Designing a minibinder against a phage DUF6378 protein

The target is a DUF6378 domain-containing protein from an uncultured Caudovirales phage.

Target sequence: MNEPGKKKSILEEAGELVAGPREDDYGPPIDDWKRTAAIWSAILGITITAEQACMCMVGVKISRQVNKPSRDNLVDAAGYLLCIEMIEEVVRNERLSKSV

Starting binder: NEEEEYSRKRAKALLKYIKGEFGTPEEVIYEIDLIIEHIEELLEVLKVVAKIVKDPKQKKAVEKDEKRAKEYRKILRKAR

Here is the predicted structure of the unmutated complex.
């Protein structure tokens, strides 16, 4: 289905970013967010998980949207939510592998 | 002060690790830039937390975390 004149939803835009340029630059979301979480944990002196770090970024985008509305905030927030779903799936699959 | 000294020591240990783990100057700079980007994200998170936190002890904890993050960023920026 060709949609050259149709405006993409924020969900569609977020999916394209996460699956394309972001993954090309940073690799799979679980690995990137694990690295972020490790760096944050070292600085903060507490344990931050990959999911927690990513969820914090959703919070940042919500705060920015409340202060000054922008489509980019919505696209970014949706992208972080997709990353959280991907992280949770990896974690779930790892548990299933170990329970064999 | 003590927080700056603590952060300097830990940031320098991280730099030594990066330089030993990665082989080329370009790879080292790339890793430093990624870490700086993640520190900037943390600072954005802490800015939001600072607006929400009302308890004086928690406010001080957030300020301490901000100082630590900024010191890490400073050391890494200088090293790249």
């Amino acid at each position: 289905m060709n949609e050259p004149g149709k405006k993409k939803s924020i969900l569609e835009e977020a999916g394209e970013l996460v699956a394309g340029p972001r993954e090309d630059d940073y690799g799979p979301p679980i690995d990137d967010w694990k690295r972020t979480a490790a760096i944050w944990s070292a600085i903060l002196g507490i344990t931050i998980t990959a999911e927690q770090a990513c969820m914090c970024m959703v919070g940042v985008k919500i705060s920015r949207q409340v202060n000054k509305p922008s489509r980019d905030n919505l696209v970014d927030a949706a992208g972080y939510l997709l990353c959280i779903e991907m992280i949770e799936e990896v974690v779930r699959n790892e548990r299933l592998s170990k329970s064999v | 002060n003590e927080e700056e000294e603590y952060s300097r020591k830990r940031a320098k240990a991280l730099l030594k690790y990066i330089k030993g783990e990665f082989g080329t100057p370009e790879e080292v700079i790339y890793e430093i830039d990624l870490i700086i980007e993640h520190i900037e994200e943390l600072l954005e998170v802490l800015k939001v937390v600072a607006k929400i936190v009302k308890d004086p002890k928690q406010k001080k904890a957030v300020e301490k975390d901000e100082k630590r993050a900024k010191e890490y960023r400073k050391i890494l920026r200088k090293a790249r």

All structures and binding outcomes here are computational predictions, not experimental measurements.

Q: Is the binder mutant with Glu31 to Leu and Glu44 to Asp an improvement over the starting design?

A: No, it is predicted to be a large step backward. On binder helix 2, Leu31 loses the salt bridge to target Arg35, while the shorter Asp44 still meets target Val60 and pairs with Arg64. Neither mutation can be blamed alone.

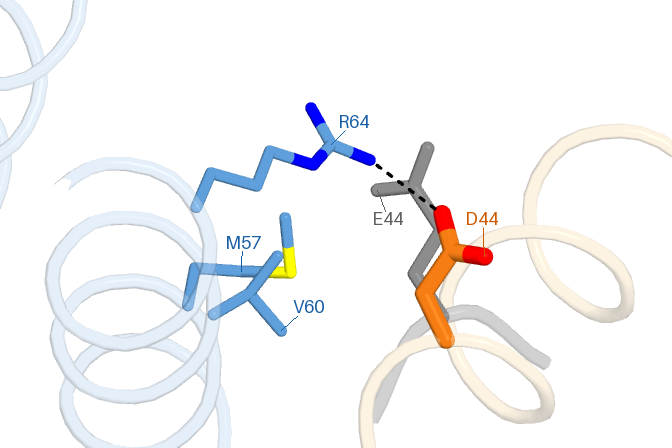
Glu44 to Asp near target Met57, Val60 and Arg64, with the old side chain gray, the new one orange and target residues blue. Dashes in these pictures mark polar contacts in a single prediction; the text goes by what most predictions agree on, which may be fewer bonds.

Q: Does His38 to Asp, on binder helix 2, improve recognition of the target?

A: Yes, predicted recognition improves. Asp38 keeps histidine's contacts with target Thr36, Ile39 and Trp40, and turns packing against Arg35 into a salt bridge, a charge match that probably explains the gain. That arginine also trades its bridge with binder Glu31 for contact with binder Leu34. This becomes the best design so far.

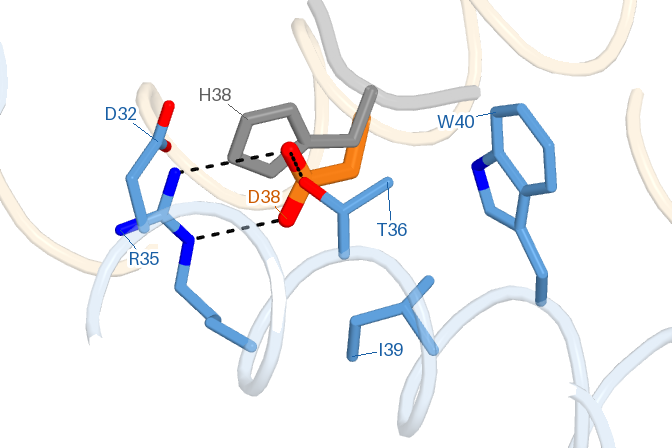
His38 to Asp among target Arg35, Thr36, Ile39 and Trp40.

Q: What does changing binder Asp38 to Asn do to the interaction?

A: It greatly loosens the modelled interaction. Asparagine has a similar shape and keeps the hydrogen bonds to target Thr36 and Trp40, but loses the salt bridge to Arg35, suggesting that the charge is what matters. The binder keeps Asp38.

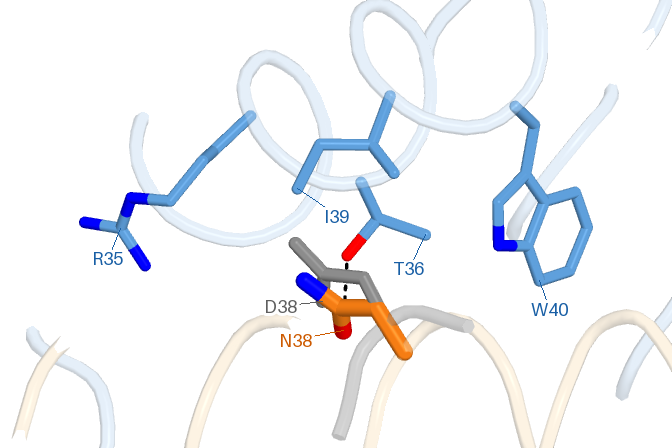
Asp38 to Asn among target Arg35, Thr36, Ile39 and Trp40.

Q: Does Arg68 to Phe, on helix 3, strengthen the binder's hold?

A: No, predicted binding gets weaker. Arginine lies against target Ile43 and hydrogen-bonds to its backbone. The phenyl ring cannot make that bond and only grazes the residue, which likely accounts for the loss.

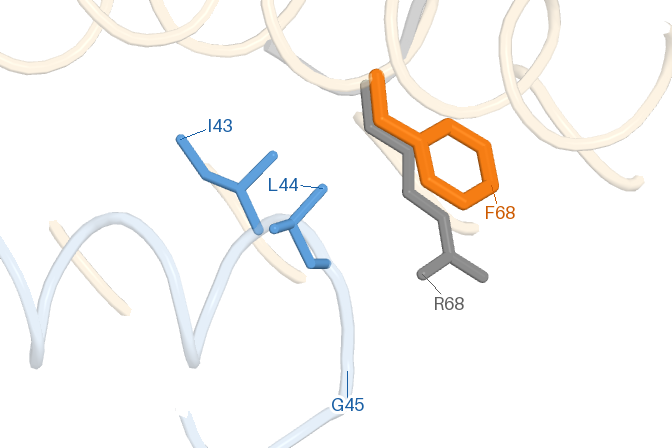
Arg68 to Phe beside target Ile43, Leu44 and Gly45.

Q: Is binding preserved, improved or reduced after Ile35 to Ala on binder helix 2?

A: It is predicted to be preserved. Alanine gives up most of the contact with target Ile39, but binder Tyr6 now reaches target Ile43 and Gly45, and binder Arg10 meets target Ala42, perhaps compensating. Without a gain, the mutation is not carried forward.

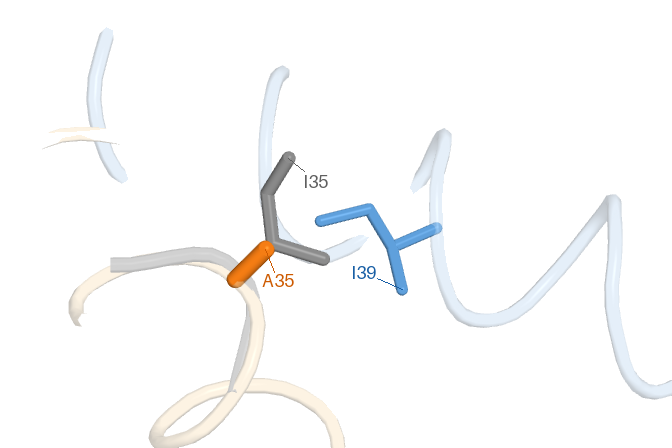
Ile35 to Ala opposite target Ile39.

Q: Do binder mutations Ile35 to Val and Glu41 to Arg improve on the best design so far?

A: No, computed binding is on par. Valine still covers target Ile39. On helix 2, Arg41 retains contact with target Met57 and adds Trp33, Trp40, a hydrogen bond to Thr36 and a salt bridge to Asp32. Repulsion from nearby target Arg35 may cancel these gains.

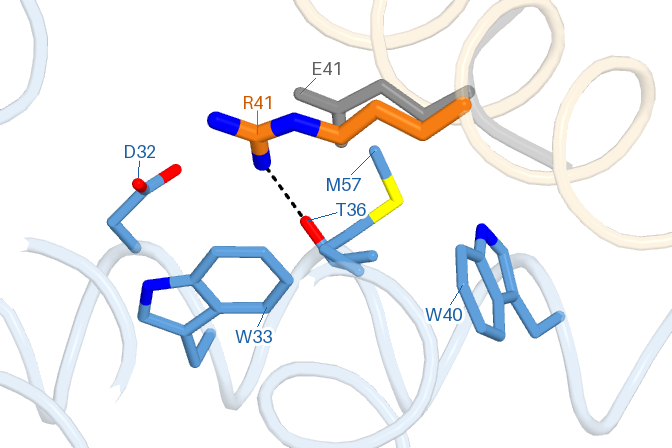
Glu41 to Arg among target Asp32, Trp33, Thr36, Trp40 and Met57.

Q: Do Ile39 to Thr and Val45 to His, on binder helix 2, confer better recognition?

A: No, predicted recognition worsens sharply. Ile39 rested on target Ile43, and Val45 on target Trp40, Cys56 and Val60. The mutant cannot be placed reliably, so its contacts are unknown. Polar groups plausibly suit this greasy surface poorly, though either mutation could be responsible.

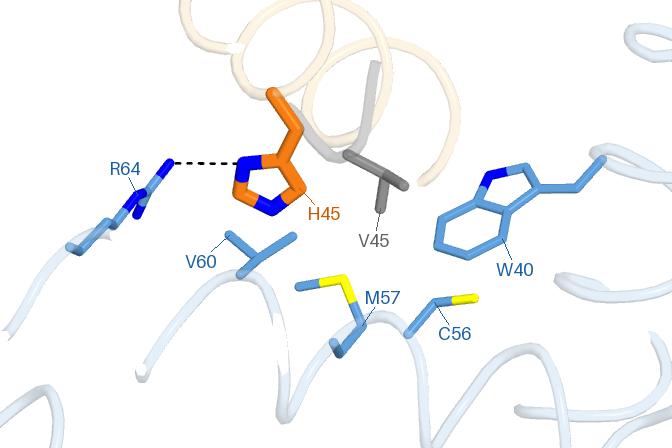
Val45 to His near target Trp40, Cys56 and Val60.

Q: What happens to the interaction when binder Glu44 changes to Arg?

A: Nothing notable; the predicted interaction holds. A salt bridge with target Arg64 gives way to two neighboring positive charges, so that bridge appears to contribute little. The binder keeps Glu44.

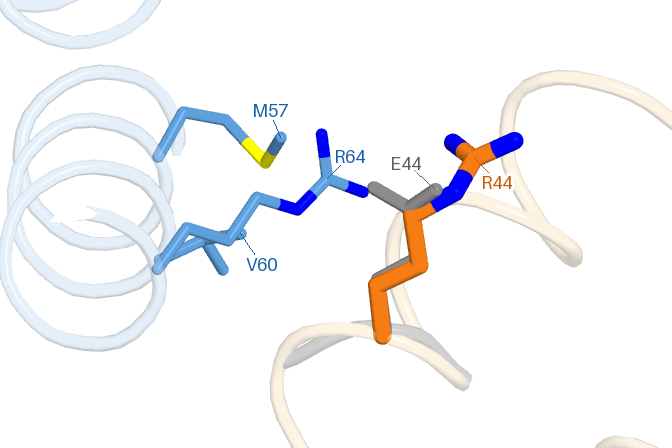
Glu44 to Arg near target Met57, Val60 and Arg64.

Q: Do Asp65 to Leu and Ala69 to Phe, on helix 3, strengthen the binder's grip?

A: No, binding is expected to be far weaker. Asp65 sat against target Leu44, and Ala69 just brushed target Ile43. No trustworthy bound arrangement emerges for the mutant. Crowding is possible, but the two effects cannot be separated.

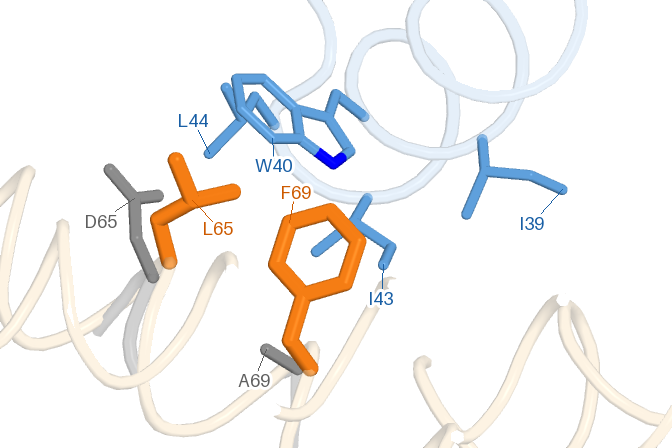
Asp65 to Leu and Ala69 to Phe, overlaid on the earlier design's pose, near target Ile43 and Leu44.

Q: Is binding preserved, improved or reduced after binder mutations Arg10 to Gln and Glu41 to Asp?

A: Predicted binding is improved. On helix 1, Gln10 skims target Ala42 as arginine did, while Asp41 stays against target Met57. Binder Tyr6 gains packing with target Ile43, which may help, but the contacts do not reveal which mutation matters. Both enter the best design so far.

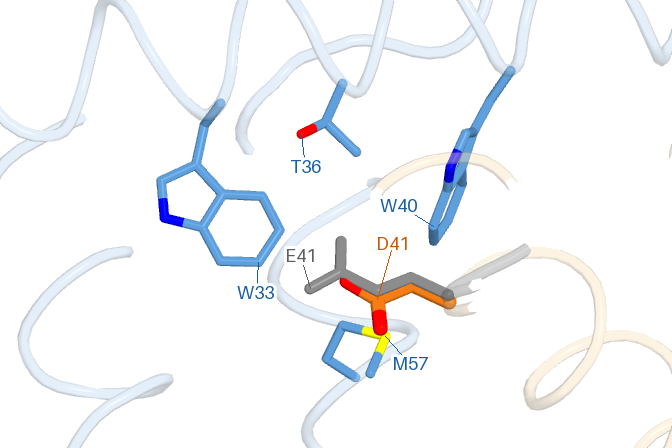
Glu41 to Asp among target Trp33, Thr36, Trp40 and Met57.

Q: Is the binder with Tyr6 to His and Leu34 to Lys an improvement?

A: No, it is predicted to be on par. On helix 1, His6 loses tyrosine's contact with target Ile43 and its hydrogen bond to the Ala42 backbone, but binder Gln10 bonds there instead, possibly compensating. On helix 2, Lys34 lies along target Arg35 as leucine did, despite the like charge.

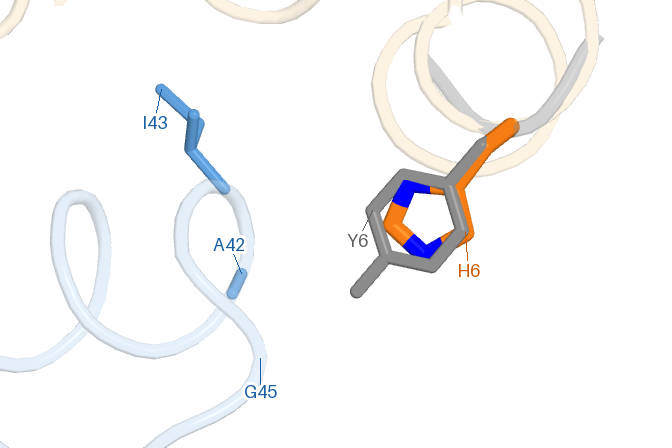
Tyr6 to His beside target Ala42, Ile43 and Gly45.

Q: Do binder mutations Ile35 to Thr and Asp65 to Gly improve recognition?

A: No, modelled recognition is much worse. The original residues touched target Ile39 and Leu44, respectively, and the mutant's placement is uncertain. Since binder position 35 tolerated alanine and valine, suspicion falls on glycine, which removes a side chain and can destabilize helices, but it is not tested alone.

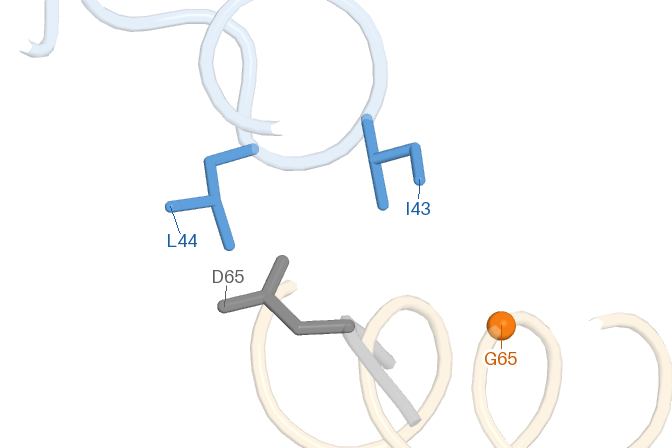
Asp65 to Gly, overlaid on the earlier design's pose, near target Ile43 and Leu44.

Q: What do Tyr6 to His and Gly20 to Ala, on binder helix 1, do to the interaction?

A: Little changes in predicted binding. His6 only brushes target Ala42 and Ile43, and binder Gln10 again takes over tyrosine's hydrogen bond. Binder position 20 makes no lasting target contact with either residue.

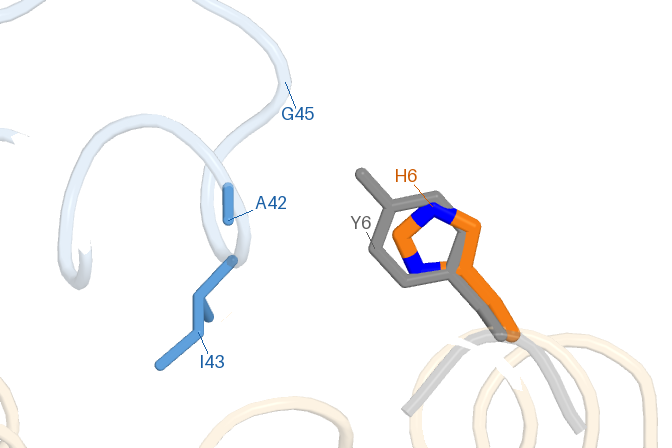
Tyr6 to His near target Ala42, Ile43 and Gly45.

Q: Do Leu14 to Phe and Leu34 to Lys strengthen the binder's hold?

A: No, computed binding weakens. On helix 1, Phe14 presses on target Ile39, which leucine hardly reached, while binder Tyr6 loses its packing with target Ile43. Binder Lys34 again adjoins target Arg35. Lysine was tolerated earlier, so the bulky ring is the likelier cause, though this is unproven.

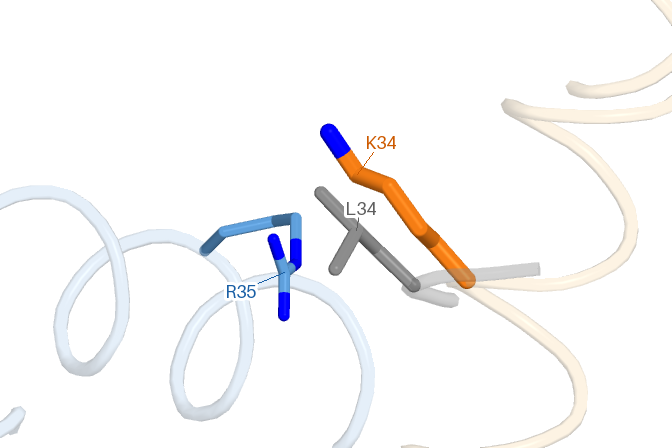
Leu34 to Lys beside target Arg35.

Q: Is binding preserved, improved or reduced after Tyr72 to Met on binder helix 3?

A: It is preserved in the prediction. Both side chains lean on target Ile43, suggesting that a nonpolar contact suffices without an aromatic ring. The binder keeps Tyr72.

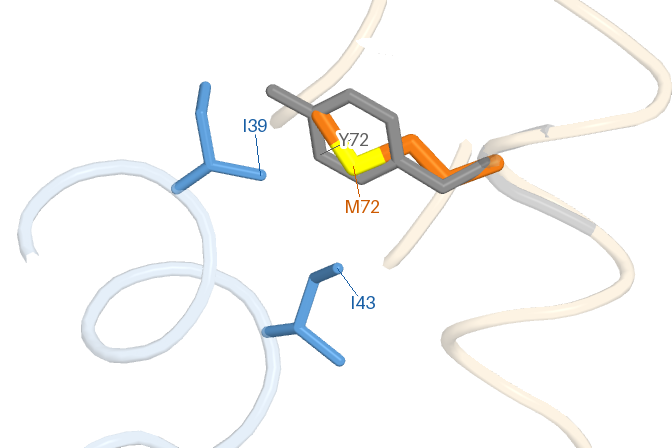
Tyr72 to Met near target Ile39 and Ile43.

Q: Does changing binder Leu34 to Phe improve on the best design so far?

A: No, it is a predicted step backward. Phenylalanine contacts target Arg35 as leucine did, and binder Arg68 gains a hydrogen bond to the backbone of target Leu44. These contacts do not explain the decline.

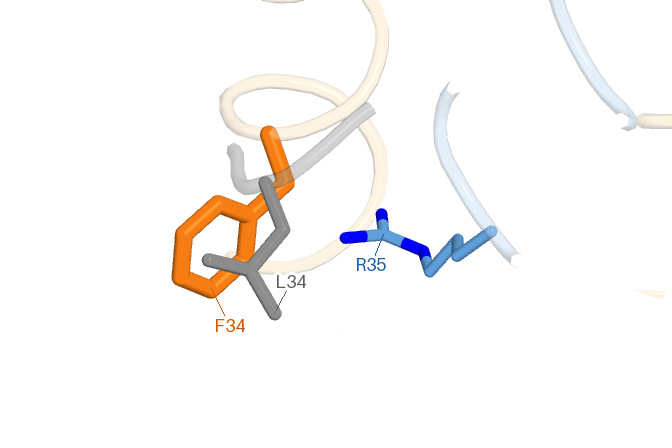
Leu34 to Phe beside target Arg35.

Q: Do binder mutations Glu31 to Gln and Leu34 to Lys confer better recognition?

A: No, predicted recognition is essentially unaffected. Neither Glu31 nor Gln31 steadily touches the target. Lys34 keeps leucine's contact with target Arg35 and adds a salt bridge to target Asp32, so repulsion and attraction may balance.

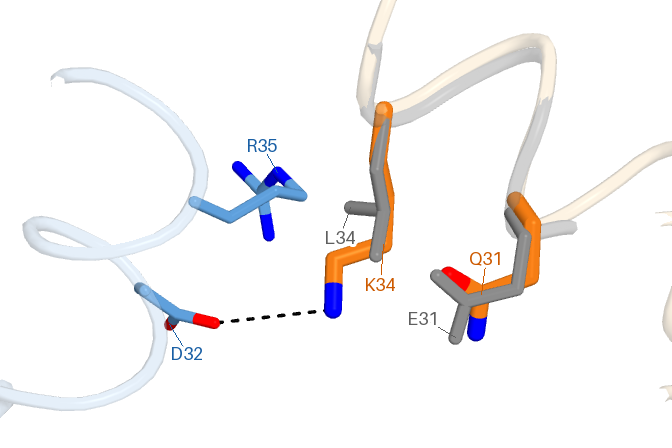
Leu34 to Lys and Glu31 to Gln near target Asp32 and Arg35.

Q: What does changing only binder Tyr6 to His do to the interaction?

A: The modelled interaction holds. Histidine loses the hydrogen bond to target Ala42 and most contact with Ile43, while binder Gln10 settles against that alanine. Tyrosine's contacts seem dispensable, but it stays.

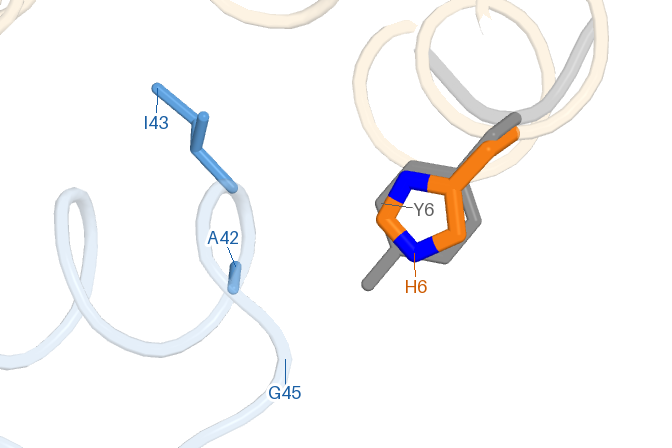
Tyr6 to His alongside target Ala42, Ile43 and Gly45.

The best design overall carries Arg10 to Gln, His38 to Asp and Glu41 to Asp, and is predicted to bind far better than the start, with a confidently modelled interface.

Final binder: NEEEEYSRKQAKALLKYIKGEFGTPEEVIYEIDLIIEDIEDLLEVLKVVAKIVKDPKQKKAVEKDEKRAKEYRKILRKAR

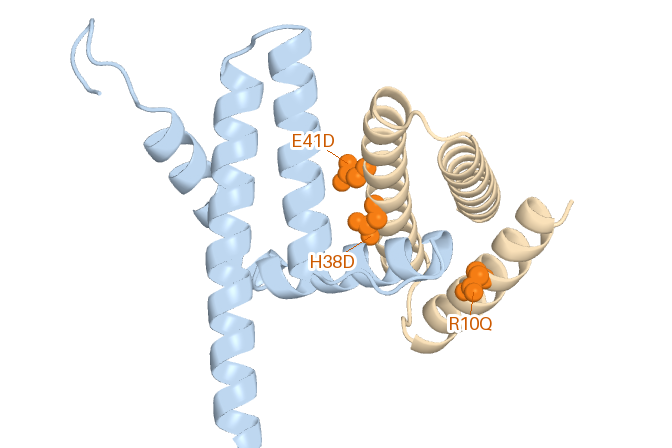
The final complex, with the target pale blue, the binder pale orange and side chains that differ from the start as orange spheres.

The predictions favor a binder whose helix 2 combines a well-placed negative charge with nonpolar packing. The clearest preference is for aspartate at binder position 38, pairing with target Arg35 and hydrogen-bonding to Thr36. Binder Ile39, Leu42, Val45 and Val48 cover the target's hydrophobic patch around Trp40, Ile43, Leu44 and Val60, although binder positions 42 and 48 are untested. On helix 3, the predictions favor keeping Asp65 against target Leu44 and Arg68 bonded to the backbone of target Ile43. Binder Gln10 and Asp41 are favored as a pair, while positions 6, 35, 44 and 72 accept some substitutions.

In the binder, the predictions argue against neutralizing Asp38 or placing phenylalanine at 34 or 68. Evidence from paired mutations also cautions, less specifically, against polar residues at 39 and 45, added bulk at 14 and 69, replacing Asp65, and combining Leu31 with Asp44. Extra contacts alone do not ensure better predicted binding.